# Tuning an antibody Fv against a DUF2218 domain-containing protein

The target, from Alphaproteobacteria: MNPAQSDVATPHASRYLSQLLKHFAHKLPVEMEEGSGRIAFPAGVCSLAAEPDVLHMRVDAVDDAECGRLMNVVERHLVRFAFRETLSVDWRTAAWSTEP

The starting Fv: VH: EVQLQESGPSLVKPSQTLSLTCSVTGDSVPKDDNSWIRKFPGNKLEYMGYINRFGRIYYHPSLKSRISITRDTSKNQYYLQLNSVTTEDTATYYCARGYMKYWGQGTSVTVSS VL: DIVLTQSPATLSVTPGDSVSLSCRASQSIRKNLHWYQQKSHESPRLLIKYASKRMSGIPSRFSGSGSGTDFTLSINSVETEDFGMYFCQQGYGAIVTFGGGTKLEIK

Predicted starting complex, target first:
């Protein structure tokens, strides 16, 4: 999968978006807009957008192996922040790499 | 402000190669995805493909055998090449960036003898 | 490929009318449906992303709804600058596809 996208159902999408952006901003370039953001990894990018009931996550990378690695990194951090609920994170091949 | 401008021939003969240039200002080509879209007579849109910020390329399967998307970062341009054109390739061609957030003006290309 | 079917093909209305444009997907795309406007002699403009999220600078009379296979773009009190083509677009699958468009025209 590359690009890859997951649409994670949660009533806390905006909170998780903020937590992910702030966490990675300590080490990586992060762009923040209201309700969306982008994390620039050395070999890929993660785009995030929050709706009231859904967190949209998109990963694009230089190759499939790096895309898989970034999918796991972002998912692992999201699940850790979501310690009060069980999230269903299902990834699929996406048709584009950046958030509209 | 990011701006895109298509350039190239307005008339191409069947069996020739259509070559178009997208010139980008206000941002660097490799900092985002860069795509080509075309609109046929009758208002049908087709997403042709893109080159991502890392140089990885994605093509519509129906075009895969005859399409090429490339870039030249020193000129801040990216390109469409479509081989073996027929009259069915007559369309307005758009370049786009940022998952179709920014669009060029479009350039009309007619394939005719 | 995921096929998007827009209806009606043409809507003829008077300014001030409220309208709904339909887009139906051949399979569930959840909320991965985006709406574009294209006025005569202009490039397409992204209006709404993810079925319901209005882009910055788009008037509040535009709204979107739907999930799964059935989606609606609503325009409350159509204005003269709203006439033109409207396209839905999906990128849920590996191949981007567009609907056939709805022409909004003055009655």
């Amino acid at each position: 999968m590359n690009p890859a996208q997951s649409d994670v159902a949660t009533p806390h999408a905006s909170r998780y978006l903020s937590q992910l952006l702030k966490h990675f901003a300590h080490k990586l370039p992060v762009e923040m807009e209201e309700g969306s953001g982008r994390i620039a990894f050395p070999a890929g990018v993660c785009s995030l957008a929050a709706e009231p009931d859904v967190l949209h996550m998109r990963v694009d990378a230089v190759d499939d192996a790096e895309c898989g690695r970034l999918m796991n990194v972002v998912e692992r951090h999201l699940v850790r922040f979501a310690f009060r609920e069980t999230l269903s994170v299902d990834w699929r091949t996406a048709a584009w790499s950046t958030e509209p | 402000e990011v701006q895109l401008q298509e350039s190239g021939p307005s008339l191409v003969k069947p069996s020739q190669t259509l070559s178009l240039t997208c010139s980008v200002t206000g941002d660097s080509v490799p900092k985002d995805d860069n795509s080509w879209i075309r609109k046929f007579p009758g208002n049908k849109l087709e997403y042709m493909g893109y080159i991502n910020r890392f140089g990885r390329i994605y093509y519509h399967p129906s075009l895969k055998s005859r399409i090429s998307i490339t870039r030249d970062t020193s000129k801040n341009q990216y390109y469409l090449q479509l081989n073996s054109v027929t009259t069915e390739d007559t369309a307005t061609y758009y370049c786009a960036r940022g998952y179709m957030k920014y669009w060029g003006q479009g350039t009309s290309v007619t394939v005719s003898s | 490929d995921i096929v998007l079917t827009q209806s009606p093909a043409t809507l003829s209305v008077t300014p001030g009318d409220s309208v709904s444009l339909s887009c139906r997907a051949s399979q569930s795309i959840r909320k991965n449906l985006h709406w574009y406007q294209q006025k005569s002699h202009e490039s397409p403009r992204l209006l709404i992303k993810y079925a319901s999220k209005r882009m910055s600078g788009i008037p509040s009379r535009f709204s979107g709804s739907g999930s799964g296979t059935d989606f609606t773009l609503s325009i409350n009190s159509v204005e003269t600058e709203d006439f033109g083509m409207y396209f839905c677009q999906q990128g849920y699958g590996a191949i981007v596809t567009f609907g056939g468009g709805t022409k909004l025209e003055i009655k």

Binder residues carry H: or L: for the heavy or light chain, and unprefixed residues belong to the target. Numbering runs sequentially along each chain. Every structure and outcome here is a computational prediction, with no lab measurement behind it.

The site combines strand residues such as Asp7, Val45, His56 and Asp60 with the target's tail, Arg92 to Pro100. Initially, CDR-H2 covers Ala43 to Val45 and Asp60 to Asp64, the light chain faces Gln5, Asp7 and Glu51, and both chains meet the tail. The starting Fv is the first lead.

## Candidate 1: H:Arg56 and L:Tyr92

Serine goes in place of H:Arg56, which touches Asn2 and forms a salt bridge with Asp64. Lysine goes in place of L:Tyr92, which lies against Arg92 and hydrogen-bonds to it through the backbone.

Predicted binding drops sharply, and no reliable binding mode emerges. Losing the bridge and putting a positive charge beside Arg92 could both hurt. Neither mutation is kept.

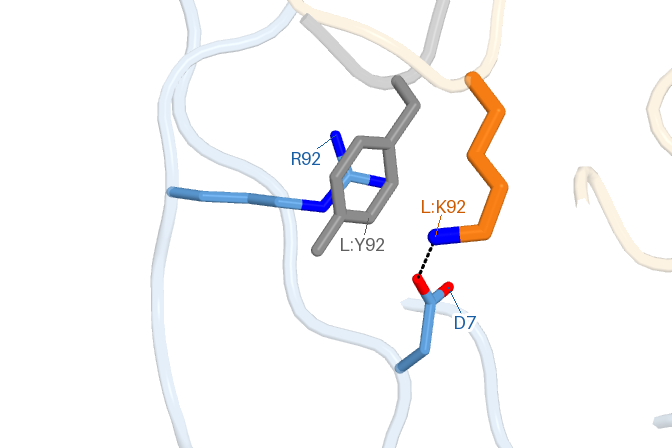
Lysine in place of L:Tyr92 near Asp7 and Arg92, with the old side chain gray, the new one orange and target residues blue. Each close-up shows one of several predicted models, with close polar atoms joined by dashes; the text goes by what most predictions agree on, which may be fewer bonds.

## Candidate 2: L:Arg30 and L:Tyr50

Isoleucine goes in place of L:Arg30, which grazes Asp7. Phenylalanine goes in place of L:Tyr50, which contacts His56, Glu99 and Pro100 and hydrogen-bonds to Glu99.

The pair has a roughly neutral influence on modelled binding. L:Ile30 still grazes Asp7, and L:Phe50 retains only His56. New polar contacts with Glu51 and Asp53 may offset hydrogen bonds lost elsewhere. The current lead stands.

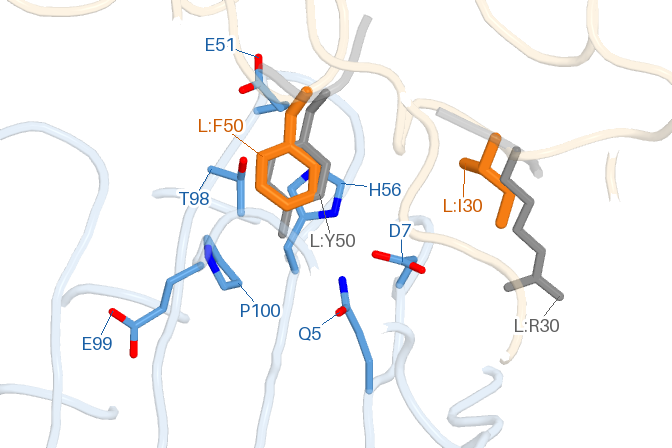
Phenylalanine in place of L:Tyr50 and isoleucine in place of L:Arg30, with Asp7, His56 and Glu99.

## Candidate 3: L:Tyr50 and L:Gly91

Asparagine goes in place of L:Tyr50, the ring against His56, Glu99 and Pro100, and leucine in place of L:Gly91, which skims Ala94 to Trp96.

Predicted binding appears diminished, and the complex is too uncertain to read. Asparagine may be too short, or leucine may crowd the tail. Both are dropped.

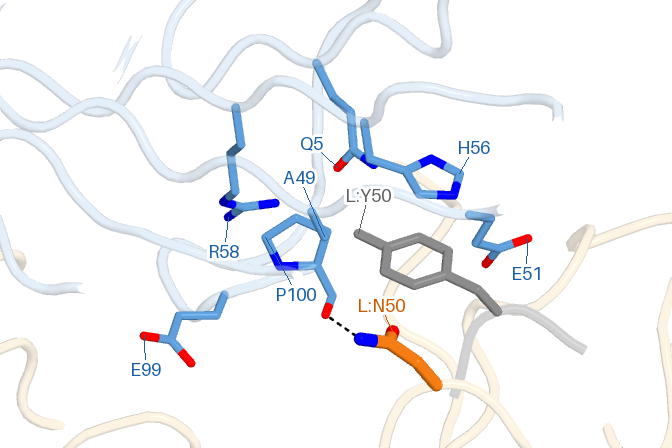
Asparagine in place of L:Tyr50, with His56, Glu99 and Pro100.

## Candidate 4: H:Arg56

The sole mutation is tyrosine in place of H:Arg56, the partner of Asn2 and Asp64.

This binder is predicted to grip far less firmly than the current lead and is discarded. Again there is no dependable binding mode. Serine and tyrosine differ greatly in size but both lack charge, suggesting that the Asp64 salt bridge anchors the complex.

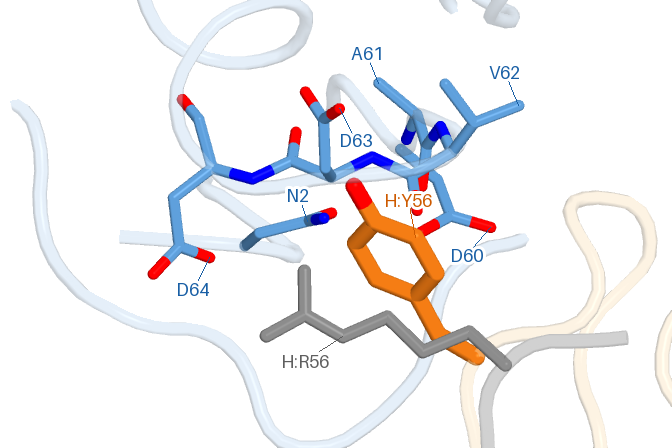
Tyrosine in place of H:Arg56, overlaid on the earlier design's pose, with Asn2 and Asp64.

## Candidate 5: L:Asn32

Arginine goes in place of L:Asn32, which hydrogen-bonds to Gln5, Asp7 and Arg92.

Predicted binding goes up, making this the current lead. L:Arg32 keeps the Gln5 bond, reaches the backbone of Ser6 and Met57, and forms salt bridges with Asp7 and Glu99. A long cation linking strand and tail apparently outweighs repulsion from nearby Arg92.

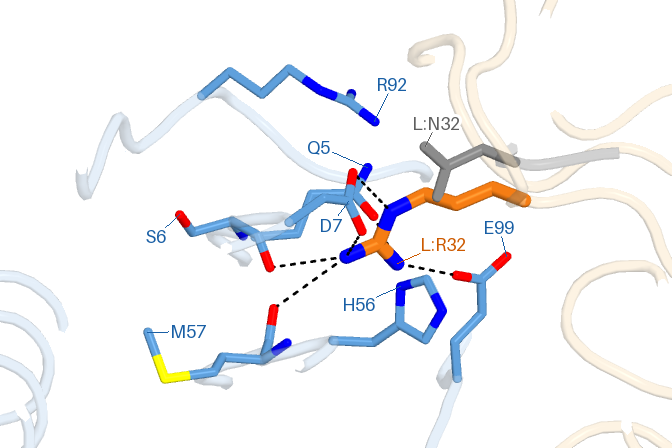
Arginine in place of L:Asn32, with Gln5, Asp7, Arg92 and Glu99.

## Candidate 6: H:Ile57 and L:Arg32

Threonine goes in place of H:Ile57, which has no consistent target contact, and glutamine in place of L:Arg32, the link between Asp7 and Glu99.

These mutations disfavor binding in the prediction and are dropped. The Fv repositions, H:Thr57 stays disengaged, and L:Gln32 manages only a hydrogen bond to Asp7. Lost charge is the likelier cause, consistent with arginine's advantage over asparagine.

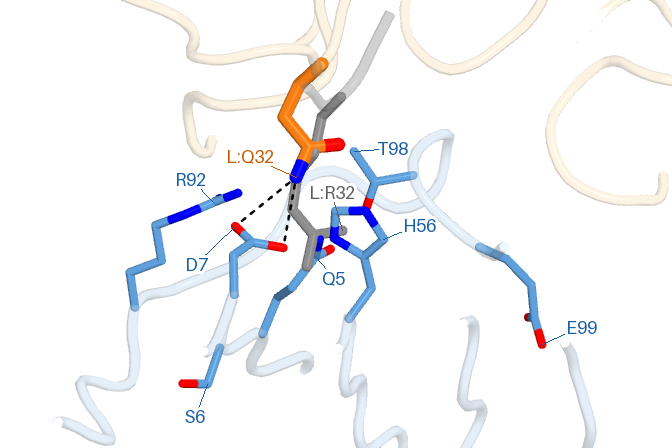
Glutamine in place of L:Arg32, with Gln5, Asp7 and Glu99.

## Candidate 7: H:Tyr59 and L:Val96

Lysine goes in place of H:Tyr59, which brushes Trp96, and alanine in place of L:Val96, which rests against Ser97.

Modelled binding appears essentially unaffected, so the current lead stays. H:Lys59 remains peripheral. L:Ala96 loses contact, but H:Tyr99 picks up Ser97, perhaps compensating.

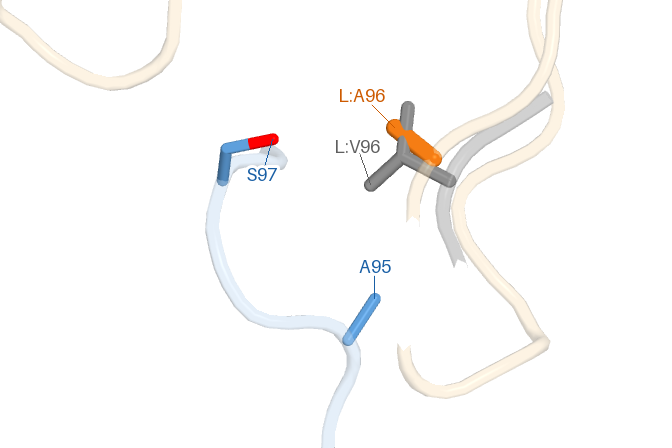
Alanine in place of L:Val96, with Ala95 and Ser97.

## Candidate 8: L:Tyr50

Lysine goes in place of L:Tyr50, which now lies against Ala49, Glu51 and His56 and hydrogen-bonds to the Pro100 backbone.

The resulting binder is expected to grip more firmly and becomes the current lead. L:Lys50 gives up the ring's packing but keeps the Pro100 bond, while L:Arg32 gains hydrogen bonds to His56 and the Glu99 backbone. Positive charge, which phenylalanine and asparagine lacked, probably suits the neighborhood of Glu51 and Glu99.

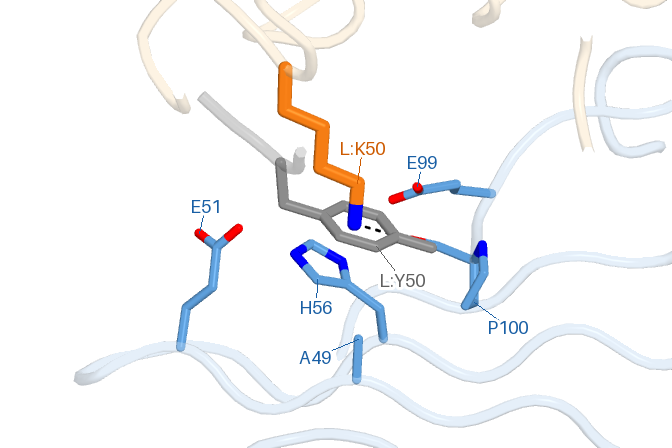
Lysine in place of L:Tyr50, with Glu51, His56, Glu99 and Pro100.

## Candidate 9: H:Tyr59 and L:Tyr92

Arginine goes in place of H:Tyr59, at the fringe of Trp96, and glycine in place of L:Tyr92, which packs and hydrogen-bonds with Arg92.

Computed binding goes down, and neither is kept. H:Arg59 stays marginal, L:Gly92 only grazes Arg92 and Ala95, and L:Ala94 loses its backbone bond to Trp96. Since H:59 tolerated lysine, suspicion falls on the missing light-chain ring.

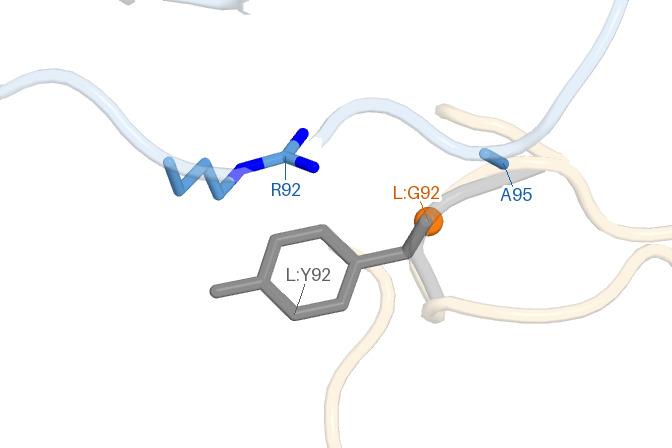
Glycine in place of L:Tyr92, with Arg92 and Ala95.

## Candidate 10: H:Phe54 and L:Gly91

Tyrosine goes in place of H:Phe54, which nestles among Ala43, Gly44, Val45, Ala61 and Val62. Proline goes in place of L:Gly91, which skims Ala95 and Thr98.

The pair is predicted to disfavor binding and is set aside. H:Tyr54 hydrogen-bonds to the Gly44 and Val45 backbone but stops packing against Ala43 and Val45, while L:Pro91 meets Thr98. A hydroxyl may fit this nonpolar patch poorly, though proline could also contribute, as L:Ala94 loses its Trp96 bond.

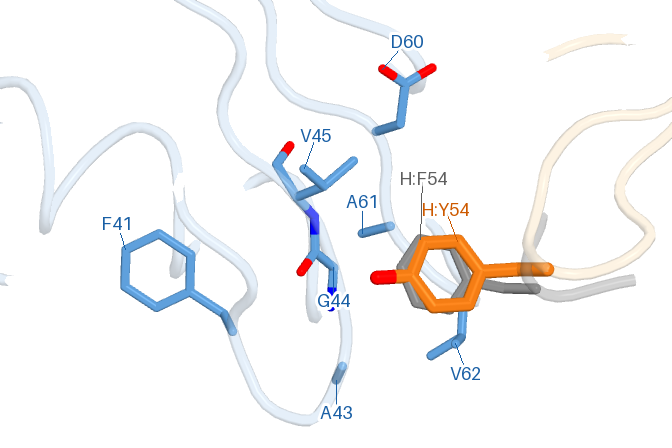
Tyrosine in place of H:Phe54, with Ala43 to Val45, Ala61 and Val62.

## Candidate 11: H:Arg53 and L:Gly93

Methionine goes in place of H:Arg53, which touches Val45 but sits near the like-charged Arg38. Aspartate goes in place of L:Gly93, which brushes Ala95.

Predicted binding appears enhanced, and both join the current lead. H:Met53 lies against Arg38 and Val45, while L:Asp93 remains marginal. Relieving repulsion while preserving packing is a plausible explanation, although neither mutation is tested alone.

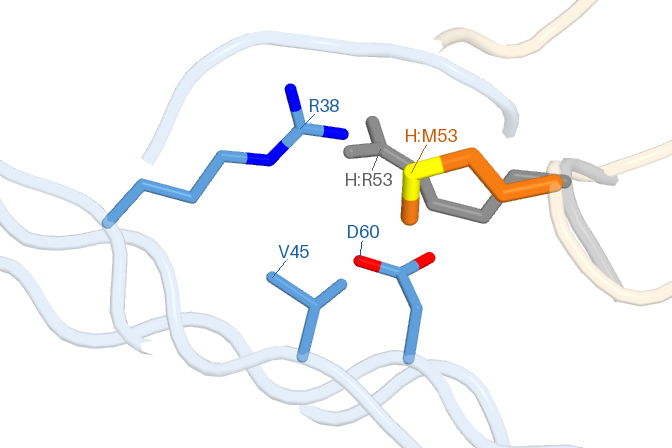
Methionine in place of H:Arg53, with Arg38, Val45 and Asp60.

## Candidate 12: H:Met100 and L:Val96

Leucine goes in place of H:Met100, which makes no lasting target contact, and alanine in place of L:Val96, now against Trp96.

The model has this binder gripping more firmly, so both carry forward. H:Leu100 stays off the target and L:Ala96 only grazes Trp96. The contacts do not explain the gain.

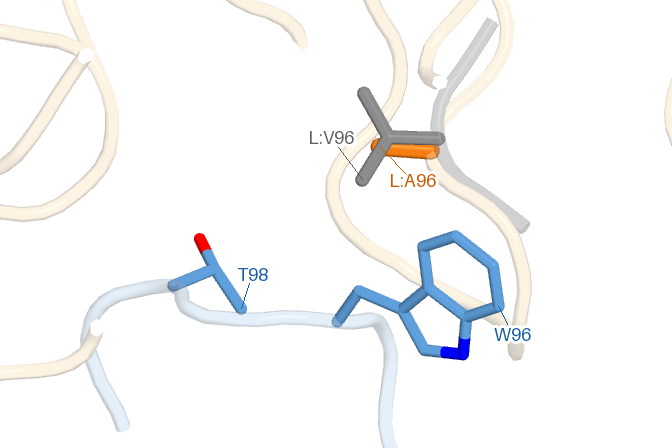
Alanine in place of L:Val96, with Trp96 and Thr98.

## Candidate 13: H:Tyr59 and L:Arg30

Tryptophan goes in place of H:Tyr59, still at the edge of Trp96, and tyrosine in place of L:Arg30, which now forms a salt bridge with Asp7.

Predicted binding falls, and the current lead holds. The Fv settles differently, with H:Trp59 against Ser97, Glu99 and Pro100, and L:Tyr30 against Asp7, Val54 and His56. This packing apparently cannot repay the lost bridge and disturbed contacts with Trp96 and Ser97.

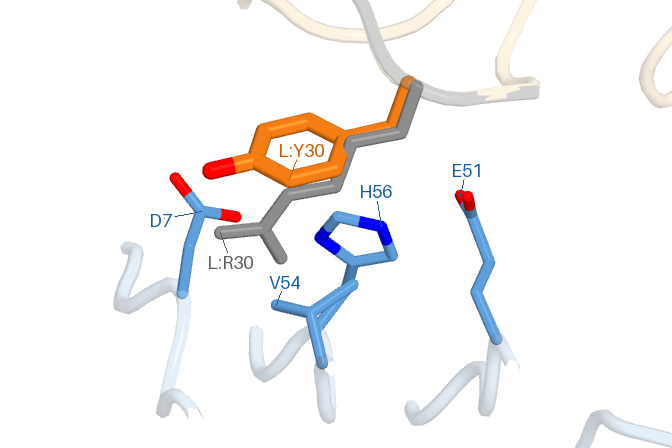
Tyrosine in place of L:Arg30, with Asp7, Val54 and His56 and the old binder overlaid on the new pose.

## Candidate 14: H:Tyr58 and L:Gly91

Histidine goes in place of H:Tyr58, which hydrogen-bonds to Asn2 and contacts Pro3 and Trp96. Proline goes in place of L:Gly91, loosely beside Ala95 and Thr98.

The computed influence on binding is about neutral, and neither is adopted. H:His58 retains only Trp96, and L:Pro91 meets Thr98. The Asn2 bonds may be dispensable, or proline may compensate. Its tolerance here points tentatively to H:Tyr54 as the problem in candidate 10.

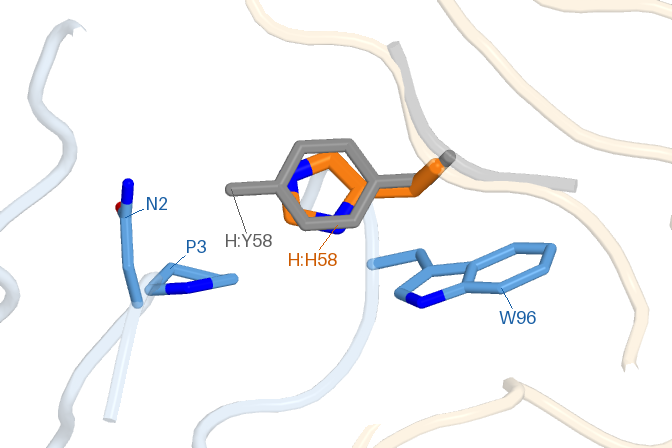
Histidine in place of H:Tyr58, with Asn2, Pro3 and Trp96.

## Candidate 15: H:Tyr50 and H:Tyr58

Tryptophan goes in place of H:Tyr50, which rests against Trp96 and Ser97, and leucine in place of H:Tyr58, the partner of Asn2, Pro3 and Trp96.

Modelled binding appears weakened, so both are dropped. H:Trp50 contacts Pro3 and Trp96, bonding to the latter's backbone, but leaves Ser97. H:Leu58 keeps only Trp96, and H:Asn52 loses its bond to Ala61. The larger ring, or the loss of an aromatic at H:58, may unsettle CDR-H2.

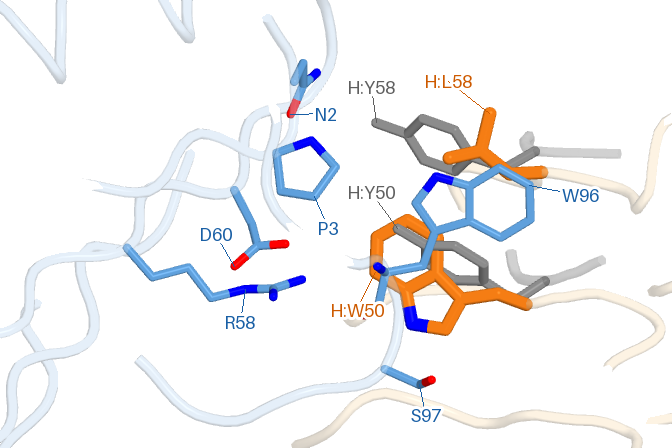
Tryptophan in place of H:Tyr50 and leucine in place of H:Tyr58, with Asn2, Pro3, Trp96 and Ser97.

## Candidate 16: L:Ala94 and L:Ile95

Glutamate goes in place of L:Ala94, whose backbone pairs with that of the target's Ala94 and Trp96. Proline goes in place of L:Ile95, which lies against Trp96.

The predicted grip is far weaker, and the candidate is discarded. L:Glu94 contacts Ala95 and hydrogen-bonds to Trp96, but L:Pro95 disengages. Proline may distort CDR-L3 while also removing hydrophobic cover from Trp96.

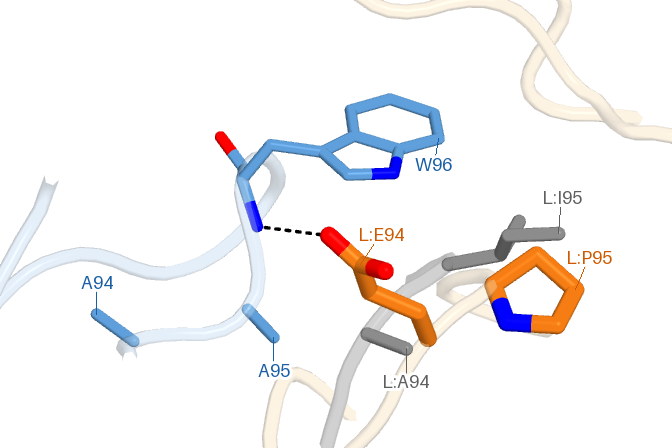
Glutamate in place of L:Ala94 and proline in place of L:Ile95, with target Ala94 to Trp96 and the old binder overlaid on the new pose.

## Candidate 17: H:Asp33 and L:Ala94

Glycine goes in place of H:Asp33, which hydrogen-bonds to Ser97 but sits near the like-charged Asp60. Aspartate goes in place of L:Ala94, the tail's backbone partner.

Predicted binding rises, and both enter the current lead. H:Gly33 makes no stable contact and L:Asp94 only brushes Ala95 and Trp96, but H:Phe54 gains Asp60 and H:Lys31 bonds to Arg38 through its backbone. Removing acid–acid repulsion may explain the gain. Tolerance of aspartate at L:94 also makes proline the likelier culprit in candidate 16.

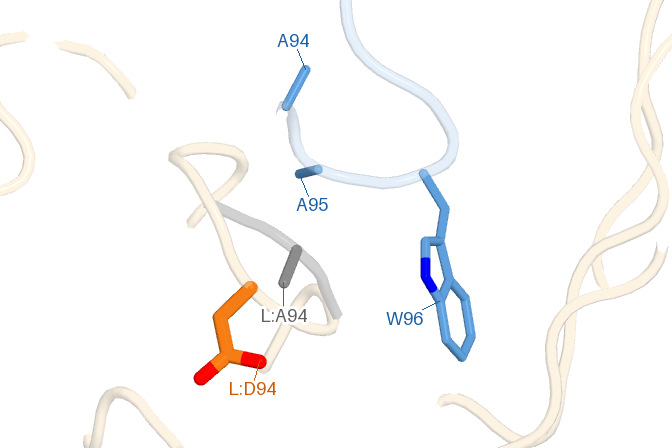
Aspartate in place of L:Ala94, with target Ala94, Ala95 and Trp96.

## The resulting design

The best design overall is candidate 17: VH: EVQLQESGPSLVKPSQTLSLTCSVTGDSVPKDGNSWIRKFPGNKLEYMGYINMFGRIYYHPSLKSRISITRDTSKNQYYLQLNSVTTEDTATYYCARGYLKYWGQGTSVTVSS VL: DIVLTQSPATLSVTPGDSVSLSCRASQSIRKRLHWYQQKSHESPRLLIKKASKRMSGIPSRFSGSGSGTDFTLSINSVETEDFGMYFCQQGYDDIATFGGGTKLEIK

It carries H:Gly33, H:Met53, H:Leu100, L:Arg32, L:Lys50, L:Asp93, L:Asp94 and L:Ala96. Its predicted binding is far better than that of the starting Fv, and its interface is modelled with confidence.

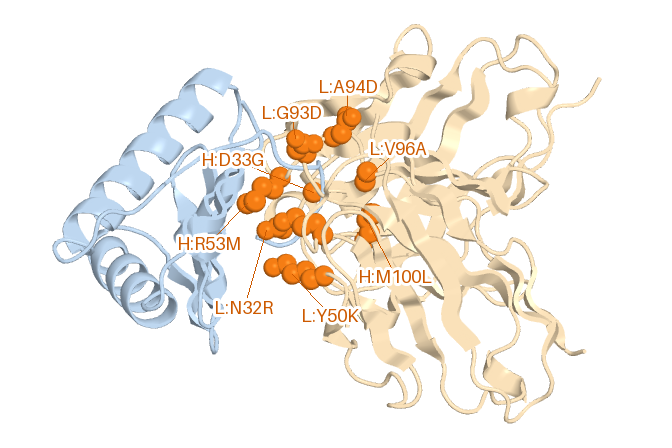
The final complex, with the target pale blue, the binder pale orange and side chains that differ from the start as orange spheres.

## What this target wants

The predictions favor long, positive side chains facing the target's exposed acids. Single mutations support arginine at H:56 for Asp64, arginine at L:32 for Asp7 and the tail, and lysine at L:50 near Pro100. L:Arg30, L:Lys49 and L:Lys53 add salt bridges to Asp7, Glu99 and Glu51, respectively.

Paired mutations suggest, less firmly, a preference for phenylalanine at H:54 in the patch around Val45 and Val62, and for tyrosine at L:92 against Arg92. Trp96 appears well served by H:Tyr50, L:Ile95 and an aromatic at H:58.

The predictions also lean toward uncharged residues at H:53 and H:33, where the originals faced like charges on Arg38 and Asp60. Above all, they argue against neutralizing H:56 or L:32, and probably against proline at L:95. Extra bulk or new hydrogen bonds are not expected to help if they displace these contacts.